The target is a minor tail protein from Archaea: MSLAQAGTVFLRGFEGDWLQFDNCKISVNIRRRITREVKRGGEGDDLVDEGAESAVYSMRGHLGITGYREVLNIFRSAEVWLLDPFTETEIKVAFHRLEYDGDDGAYSFELIEDVI

The starting nanobody, numbered sequentially along its chain: EVQLVESGGGLVQPGGSLRLSCAASGFSISKLDMGWFRQAPGQEREFVALISRSGGSTDYEDSAKGRFTISRDNAKNTVYLQMNSLKPEDTGVYFCAALFRPPGGGEPEPYWGQGTQVTVSS

A model of the two together, with the target as the first chain:
């Protein structure tokens, strides 16, 4: 069983502990930067492919307020590391967006692969 | 693939020695406390030894003190348990554990290896 199927995700800051997020929904989105241009007199587009964008990971789950405070420290850390649950390898990421709902403890994180 | 793979178990007479190894792959152990646990048939896994991520602090269950030594080599991504003066009571499956913890505190959730059998029999 993969880590992604088990709903278990691990994240850490620069010199912090690996934190285990249970019951975490995680997805990955990878896109290429492609511009479509109109072709003269023809059907379809000319495609300009400017390369693959970094992978974007989305984490969703629930945390108590003390868990949120710890994640906030990671968000502000010099480096952020994800144990990528799909490839099962450590990767450096940018913690792009942190959302937390104080009413029910729901969180949503967006992490962008930092290609070193 | 994220794995912990134990080795070095076997059959040994009382008073003998074994050295267990735990090789980690897919992740670095350098930022994790690591431990050894054992499980006798019909019993729960019980703590044996713990080593801090820096290697500067170790802890042992009472019967292991003076007989067992936990160590780590972060460059080889490996943890060791040197077991000396083995007793029949030491018999069981020995599991390596990477000790992750939940956000906001709480008990670490062990990530377990496959286990290696140690049998001490006269």
């Amino acid at each position: 069983m993969s880590l992604a199927q088990a709903g278990t995700v691990f994240l850490r800051g620069f010199e912090g502990d690996w934190l285990q997020f249970d019951n975490c929904k995680i997805s990955v989105n990878i896109r290429r930067r492609i511009t479509r241009e109109v072709k003269r007199g023809g059907e379809g587009d000319d495609l300009v492919d400017e390369g693959a964008e970094s992978a974007v990971y989305s984490m969703r789950g629930h945390l108590g307020i003390t868990g949120y405070r710890e994640v906030l420290n990671i968000f502000r850390s010099a480096e952020v590391w994800l144990l990528d649950p799909f490839t099962e390898t450590e990767i450096k990421v940018a913690f792009h967006r942190l959302e937390y709902d104080g009413d029910d403890g729901a969180y949503s994180f967006e992490l962008i692969e930092d290609v070193i | 693939e994220v794995q912990l793979v134990e080795s070095g178990g076997g059959l040994v007479q009382p008073g003998g020695s074994l050295r267990l190894s735990c090789a980690a792959s897919g992740f670095s152990i350098s930022k994790l406390d690591m431990g050894w646990f054992r499980q006798a048939p019909g019993q729960e896994r019980e703590f044996v030894a713990l080593i801090s991520r820096s290697g500067g602090s170790t802890d042992y269950e009472d019967s292991a003190k003076g007989r067992f030594t936990i160590s780590r080599d972060n460059a080889k991504n490996t943890v060791y348990l040197q077991m000396n003066s083995l007793k029949p009571e030491d018999t069981g499956v020995y599991f390596c554990a990477a000790l992750f913890r939940p956000p906001g505190g709480g008990e670490p959730e062990p990530y377990w290896g496959q286990g290696t059998q140690v049998t001490v029999s006269s």

All the structures and binding effects that follow are computed, and none has been measured.

## Candidate 1: R101→G

We begin with R101→G in the binder's CDR3, which is predicted to impair binding. The arginine forms salt bridges with target D17 and E70, lies against L19, and hydrogen-bonds to Q20 backbone to backbone. Glycine has no side chain to offer, and the candidate finds no reliable pose. The starting design remains the incumbent, our best so far.

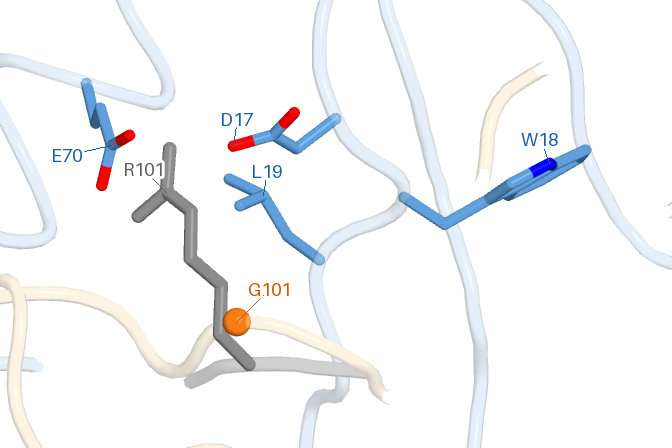
R101→G laid onto the earlier pose, with the old side chain gray, the new residue orange, and target D17, W18, L19 and E70 blue. The close-ups each come from a single predicted structure, whose polar contacts are dashed; only those that persist from model to model count as bonds in the text.

## Candidate 2: R101→V

With R101→V, predicted binding also suffers. Valine might suit target L19, but it cannot pair with acidic D17 or E70. That explanation is an inference, since the complex cannot be modelled with confidence.

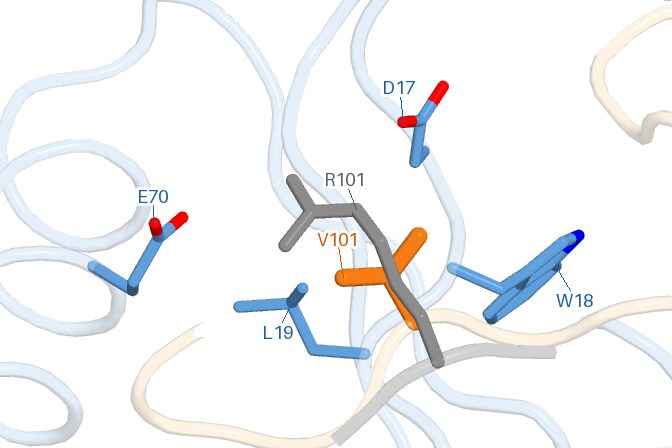
R101→V beside target D17, W18, L19 and E70.

## Candidate 3: G26→I, K31→V, R101→K

Combining G26→I and K31→V in CDR1 with R101→K is predicted to impair binding. In the incumbent, G26 grazes the target around E88, and K31 rests on target R12. Lysine at 101 keeps the charge but lacks arginine's broad hydrogen-bonding head. With an uncertain pose and simultaneous substitutions, we cannot assign blame.

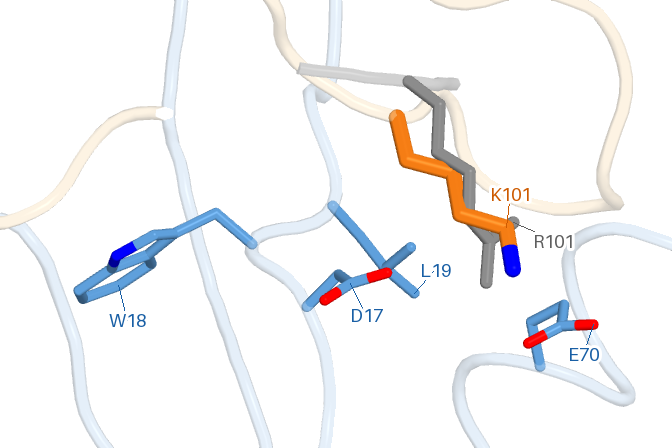
R101→K beside target D17, W18, L19 and E70.

## Candidate 4: L32→H

Next comes L32→H in CDR1, and the prediction is impaired binding. Leucine sits against target W18, an aromatic surface that may suit the more polar histidine less well. No dependable structure emerges to confirm this.

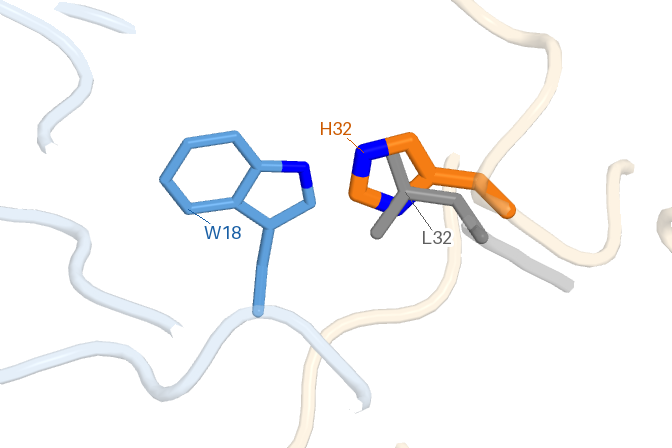
L32→H next to target W18.

## Candidate 5: F27→K

F27→K, also in CDR1, is predicted to impair binding. The phenylalanine lies across target strand residues L83 and E90. Lysine could in principle pair with E90, but its charge may be unwelcome beside L83. Its placement is unresolved.

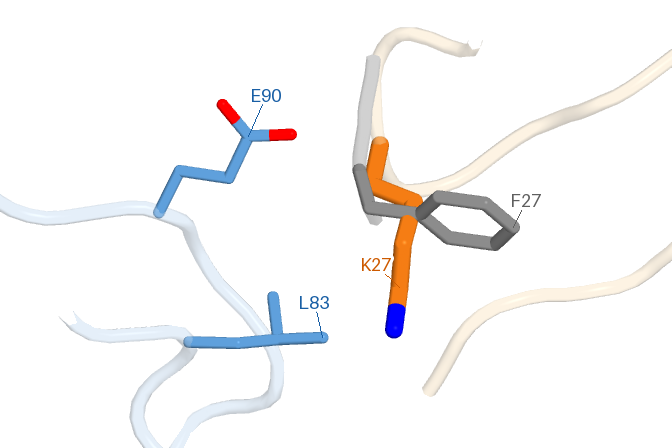
F27→K with target L83 and E90.

## Candidate 6: F100→M, P103→S, G105→V

Together, F100→M, P103→S and G105→V in CDR3 impair predicted binding. The incumbent's F100 contacts target F10, W18 and Q20; its P103 nestles among target L19, F21, L63 and G67; and its G105 skims target E70. Poorer hydrophobic packing is plausible, but the pose is unclear and the effects are inseparable.

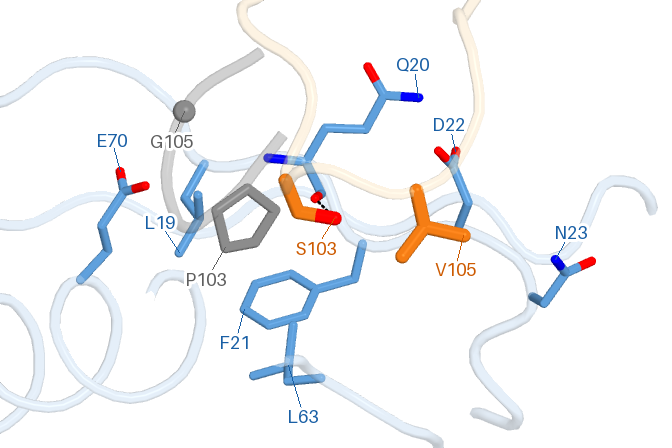
P103→S and G105→V near target L19, F21, L63 and E70.

## Candidate 7: S28→T

S28→T in CDR1 leaves predicted binding about the same. Threonine keeps serine's backbone hydrogen bond to target E90 and adds a side-chain bond to it. An extra hydrogen bond need not pay, perhaps because it replaces bonds to water. The starting design is still the incumbent.

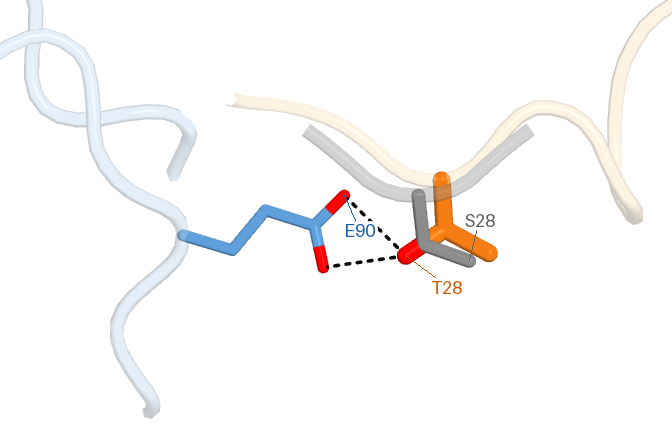
S28→T beside target E90.

## Candidate 8: G26→T, F100→V, P102→L

The combination of G26→T, F100→V and P102→L is predicted to impair binding. Binder G26 and P102 make only glancing contact, whereas F100 meets the rings of target F10 and W18. Shrinking it to valine is a natural suspect, but nothing isolates that change, and there is no trustworthy pose to inspect.

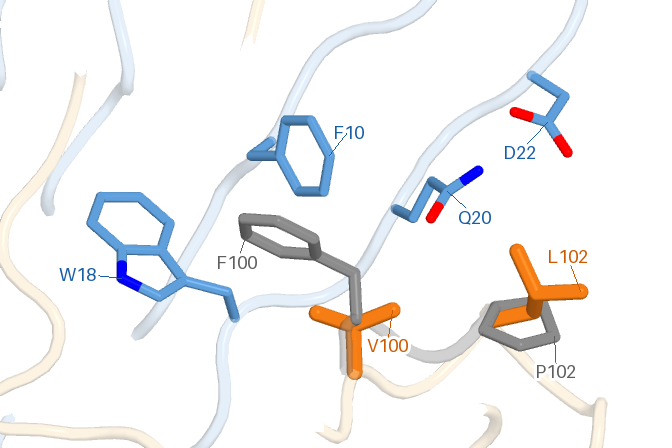
F100→V and P102→L with target F10, W18, Q20 and D22.

## Candidate 9: K31→Y

Now take K31→Y, which is predicted to improve binding greatly. Lysine leaned on target R12, positive against positive. Tyrosine packs against R12, E15 and W18, and its backbone hydrogen-bonds to that of W18. Binder S28 and R53 gain hydrogen bonds to target W18 and E15 respectively, although binder L32 and R53 lose some packing. A neutral ring apparently seats CDR1 better against this target loop. This becomes the incumbent.

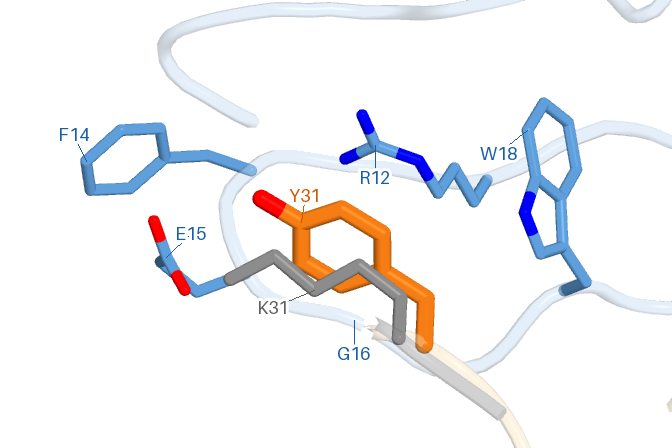
K31→Y among target R12, E15, G16 and W18.

## Candidate 10: Y31→W

Y31→W sharply impairs predicted binding. Tryptophan still reaches target R12 and E15, but loses both the packing and the backbone bond with W18. Binder S28 also lets go of W18, though L32 regains it. The larger ring may hold the backbones apart.

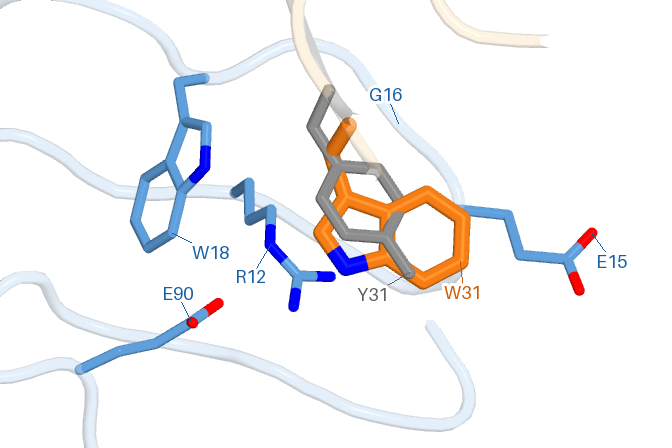
Y31→W with target R12, E15, W18 and E90.

## Candidate 11: Y31→R

For Y31→R, we again see a large predicted impairment. Arginine hydrogen-bonds to the backbone of target E15, but brings positive charge close to target R12, and binder positions 28 and 31 lose their bonds to target W18. Repulsion probably compounds that loss. Tyrosine stays.

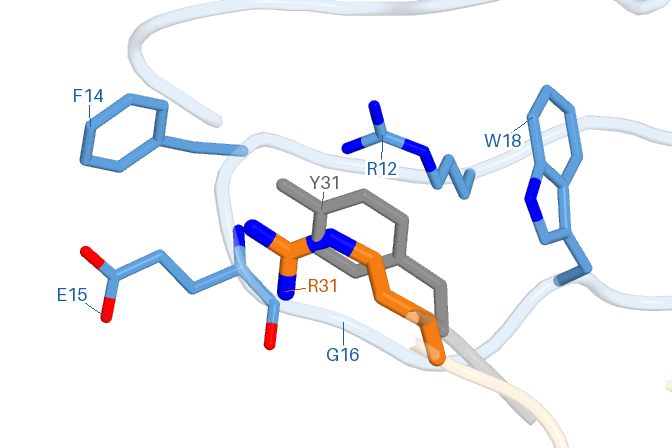
Y31→R among target R12, E15, G16 and W18.

## Candidate 12: G26→R, S28→T, P102→A

Making G26→R, S28→T and P102→A together is predicted to improve binding. R26 now rests against target E88, T28 adds its hydrogen bond to target E90, and A102 stays as peripheral as the proline. Binder E1 and P108 also pick up target E88 and Q20 respectively. S28→T alone made little difference earlier, and no single substitution can claim the gain. All three enter the new incumbent.

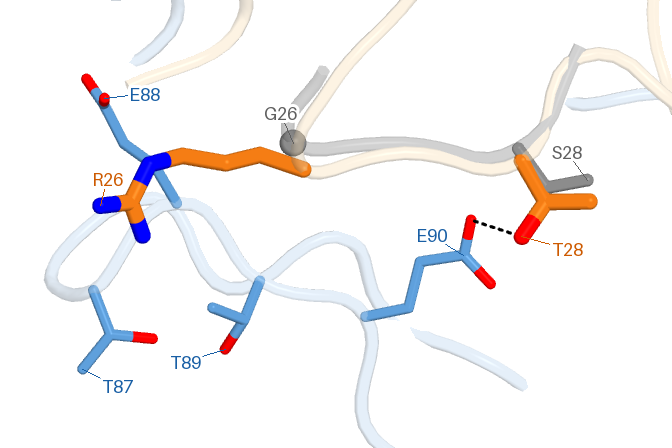
G26→R and S28→T along target T87, E88, T89 and E90.

## Candidate 13: E109→T

In CDR3, E109→T is predicted to impair binding. The glutamate has no lasting target contact, and threonine only brushes target Q20. However, binder P103 loses target G67, and binder P108 loses Q20, suggesting an indirect effect on loop shape.

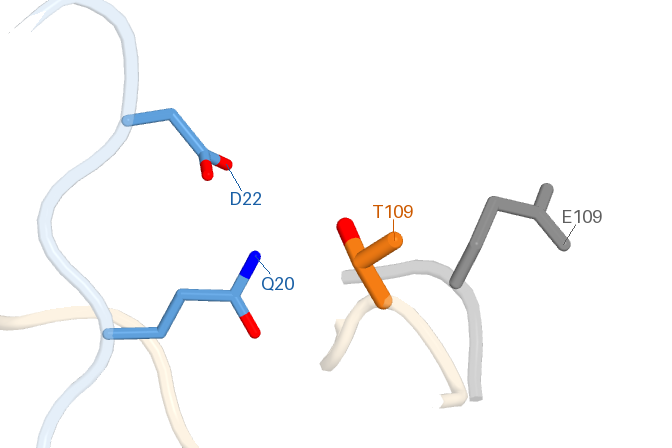
E109→T near target Q20 and D22.

## Candidate 14: R101→H

R101→H is predicted to impair binding severely. Histidine keeps the backbone bond to target Q20 and hydrogen-bonds to D17, but the salt bridges to D17 and E70 disappear, along with the L19 contact. Every replacement tried here fits the idea that this site needs arginine's combination of reach and charge.

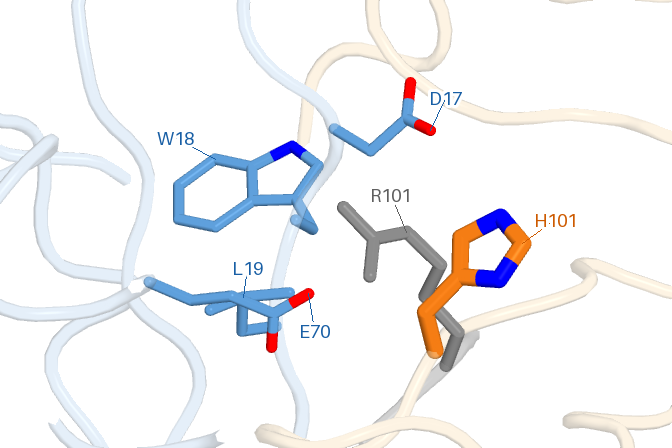
R101→H beside target D17, W18, L19 and E70.

## Candidate 15: Y31→L

With Y31→L, predicted binding is strongly impaired. Leucine preserves contact with target R12 and E15 but loses the backbone bond to W18. Lysine, tryptophan and arginine lack that bond too, so tyrosine's advantage may lie in how it positions the main chain.

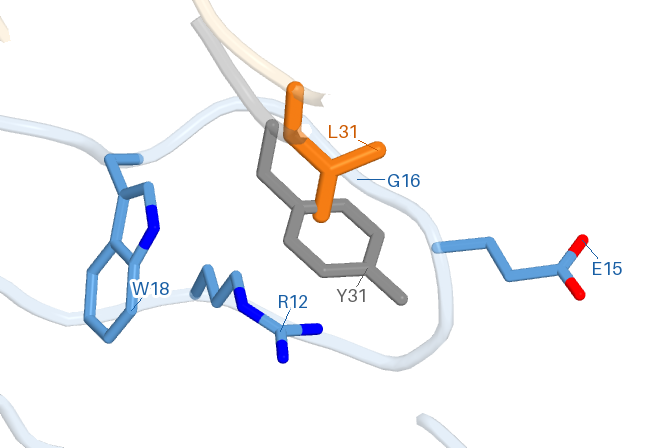
Y31→L among target R12, E15, G16 and W18.

## Candidate 16: R26→G

The reversion R26→G has little effect on predicted binding. Position 26 and binder E1 loosen their hold on target E88, while binder V2 moves against it. Arginine therefore seems dispensable for the gain in candidate 12, though the incumbent retains it.

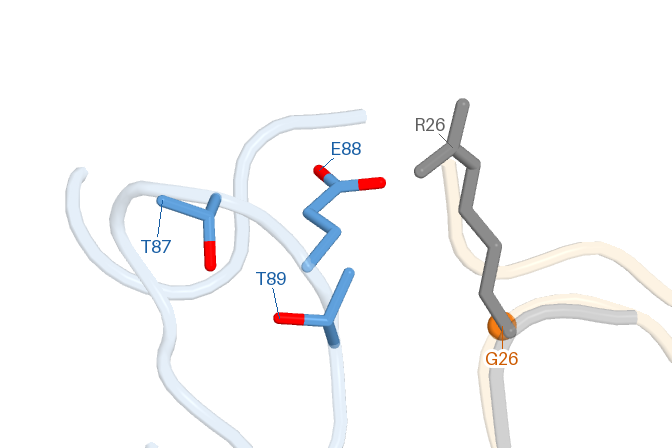
R26→G near target T87, E88 and T89.

## Candidate 17: F27→P

F27→P is predicted to improve binding. Where phenylalanine lay against target L83, proline meets target W18. Binder V2 gains target F10, and binder R26 forms a salt bridge with target E88, while E1 loses its bond there. Proline may favor a useful bend in CDR1 while staying nonpolar, unlike the earlier lysine. We carry it forward.

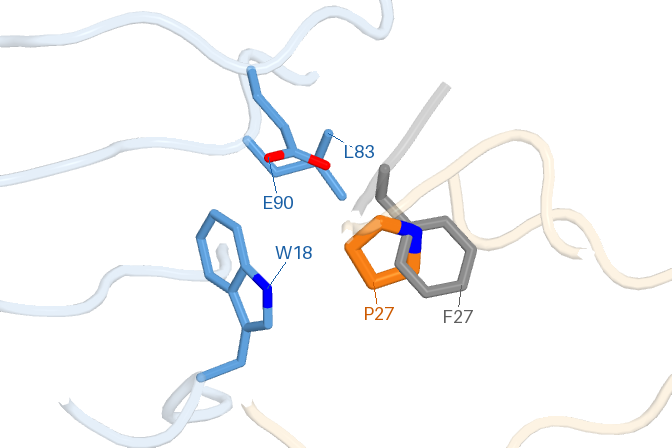
F27→P with target W18, L83 and E90.

## Candidate 18: P103→W

For P103→W, the prediction is heavily impaired binding. Proline fits among target L19, F21, L63 and G67, where a strand meets a helix. Tryptophan is probably too bulky for that space, although no convincing pose is available to show it. The incumbent stands.

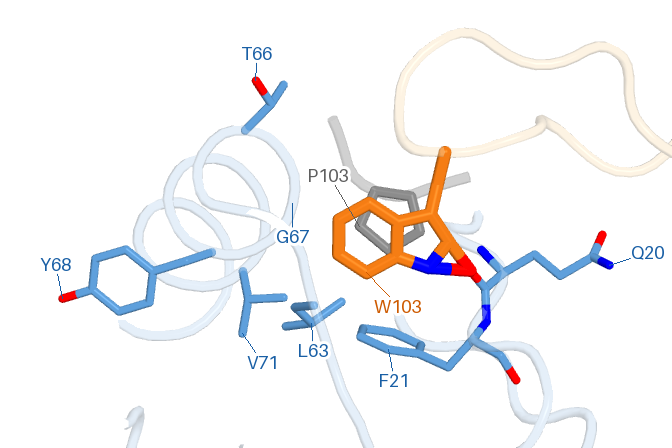
P103→W near target F21, L63, T66, G67 and V71.

## What this target wants

The best design overall is candidate 17: EVQLVESGGGLVQPGGSLRLSCAASRPTISYLDMGWFRQAPGQEREFVALISRSGGSTDYEDSAKGRFTISRDNAKNTVYLQMNSLKPEDTGVYFCAALFRAPGGGEPEPYWGQGTQVTVSS

It carries G26→R, F27→P, S28→T, K31→Y and P102→A. Its complex is confidently modelled, and it is predicted to bind far better than the start.

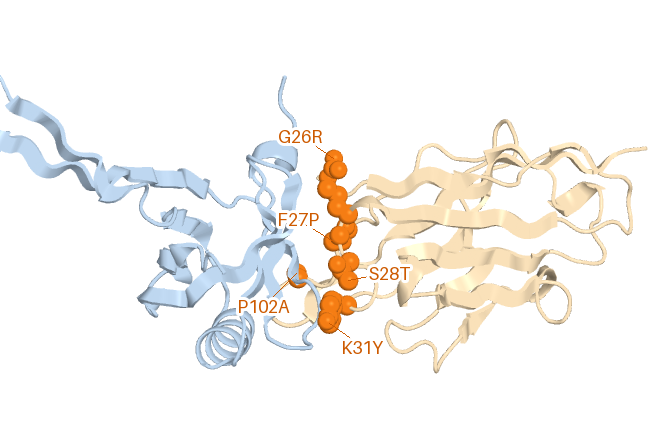
The final complex, with the target pale blue, the binder pale orange, and side chains that differ from the start as orange spheres.

In CDR1, the predictions favor a loop gathered around target W18. Tyrosine at binder position 31 is the clearest preference, covering target R12, E15, G16 and W18 while allowing the backbones to pair. Proline at 27 and leucine at 32 supply nonpolar contact with W18. Binder R26 and T28 engage target E88 and E90, though neither mattered much when changed alone.

In CDR3, they favor arginine at 101 to bridge target D17 and E70, and compact proline at 103 beside target L19, F21 and L63. Phenylalanine at 100 appears to suit target F10 and W18, although it was only replaced alongside other residues. Glutamate at 109 is preferred to threonine despite making no steady contact.

The predictions argue against shorter or neutral side chains at 101, great bulk at 103, lysine at 27 and histidine at 32. At 31, neither a positive charge, a larger ring nor a simple aliphatic side chain stands in for tyrosine.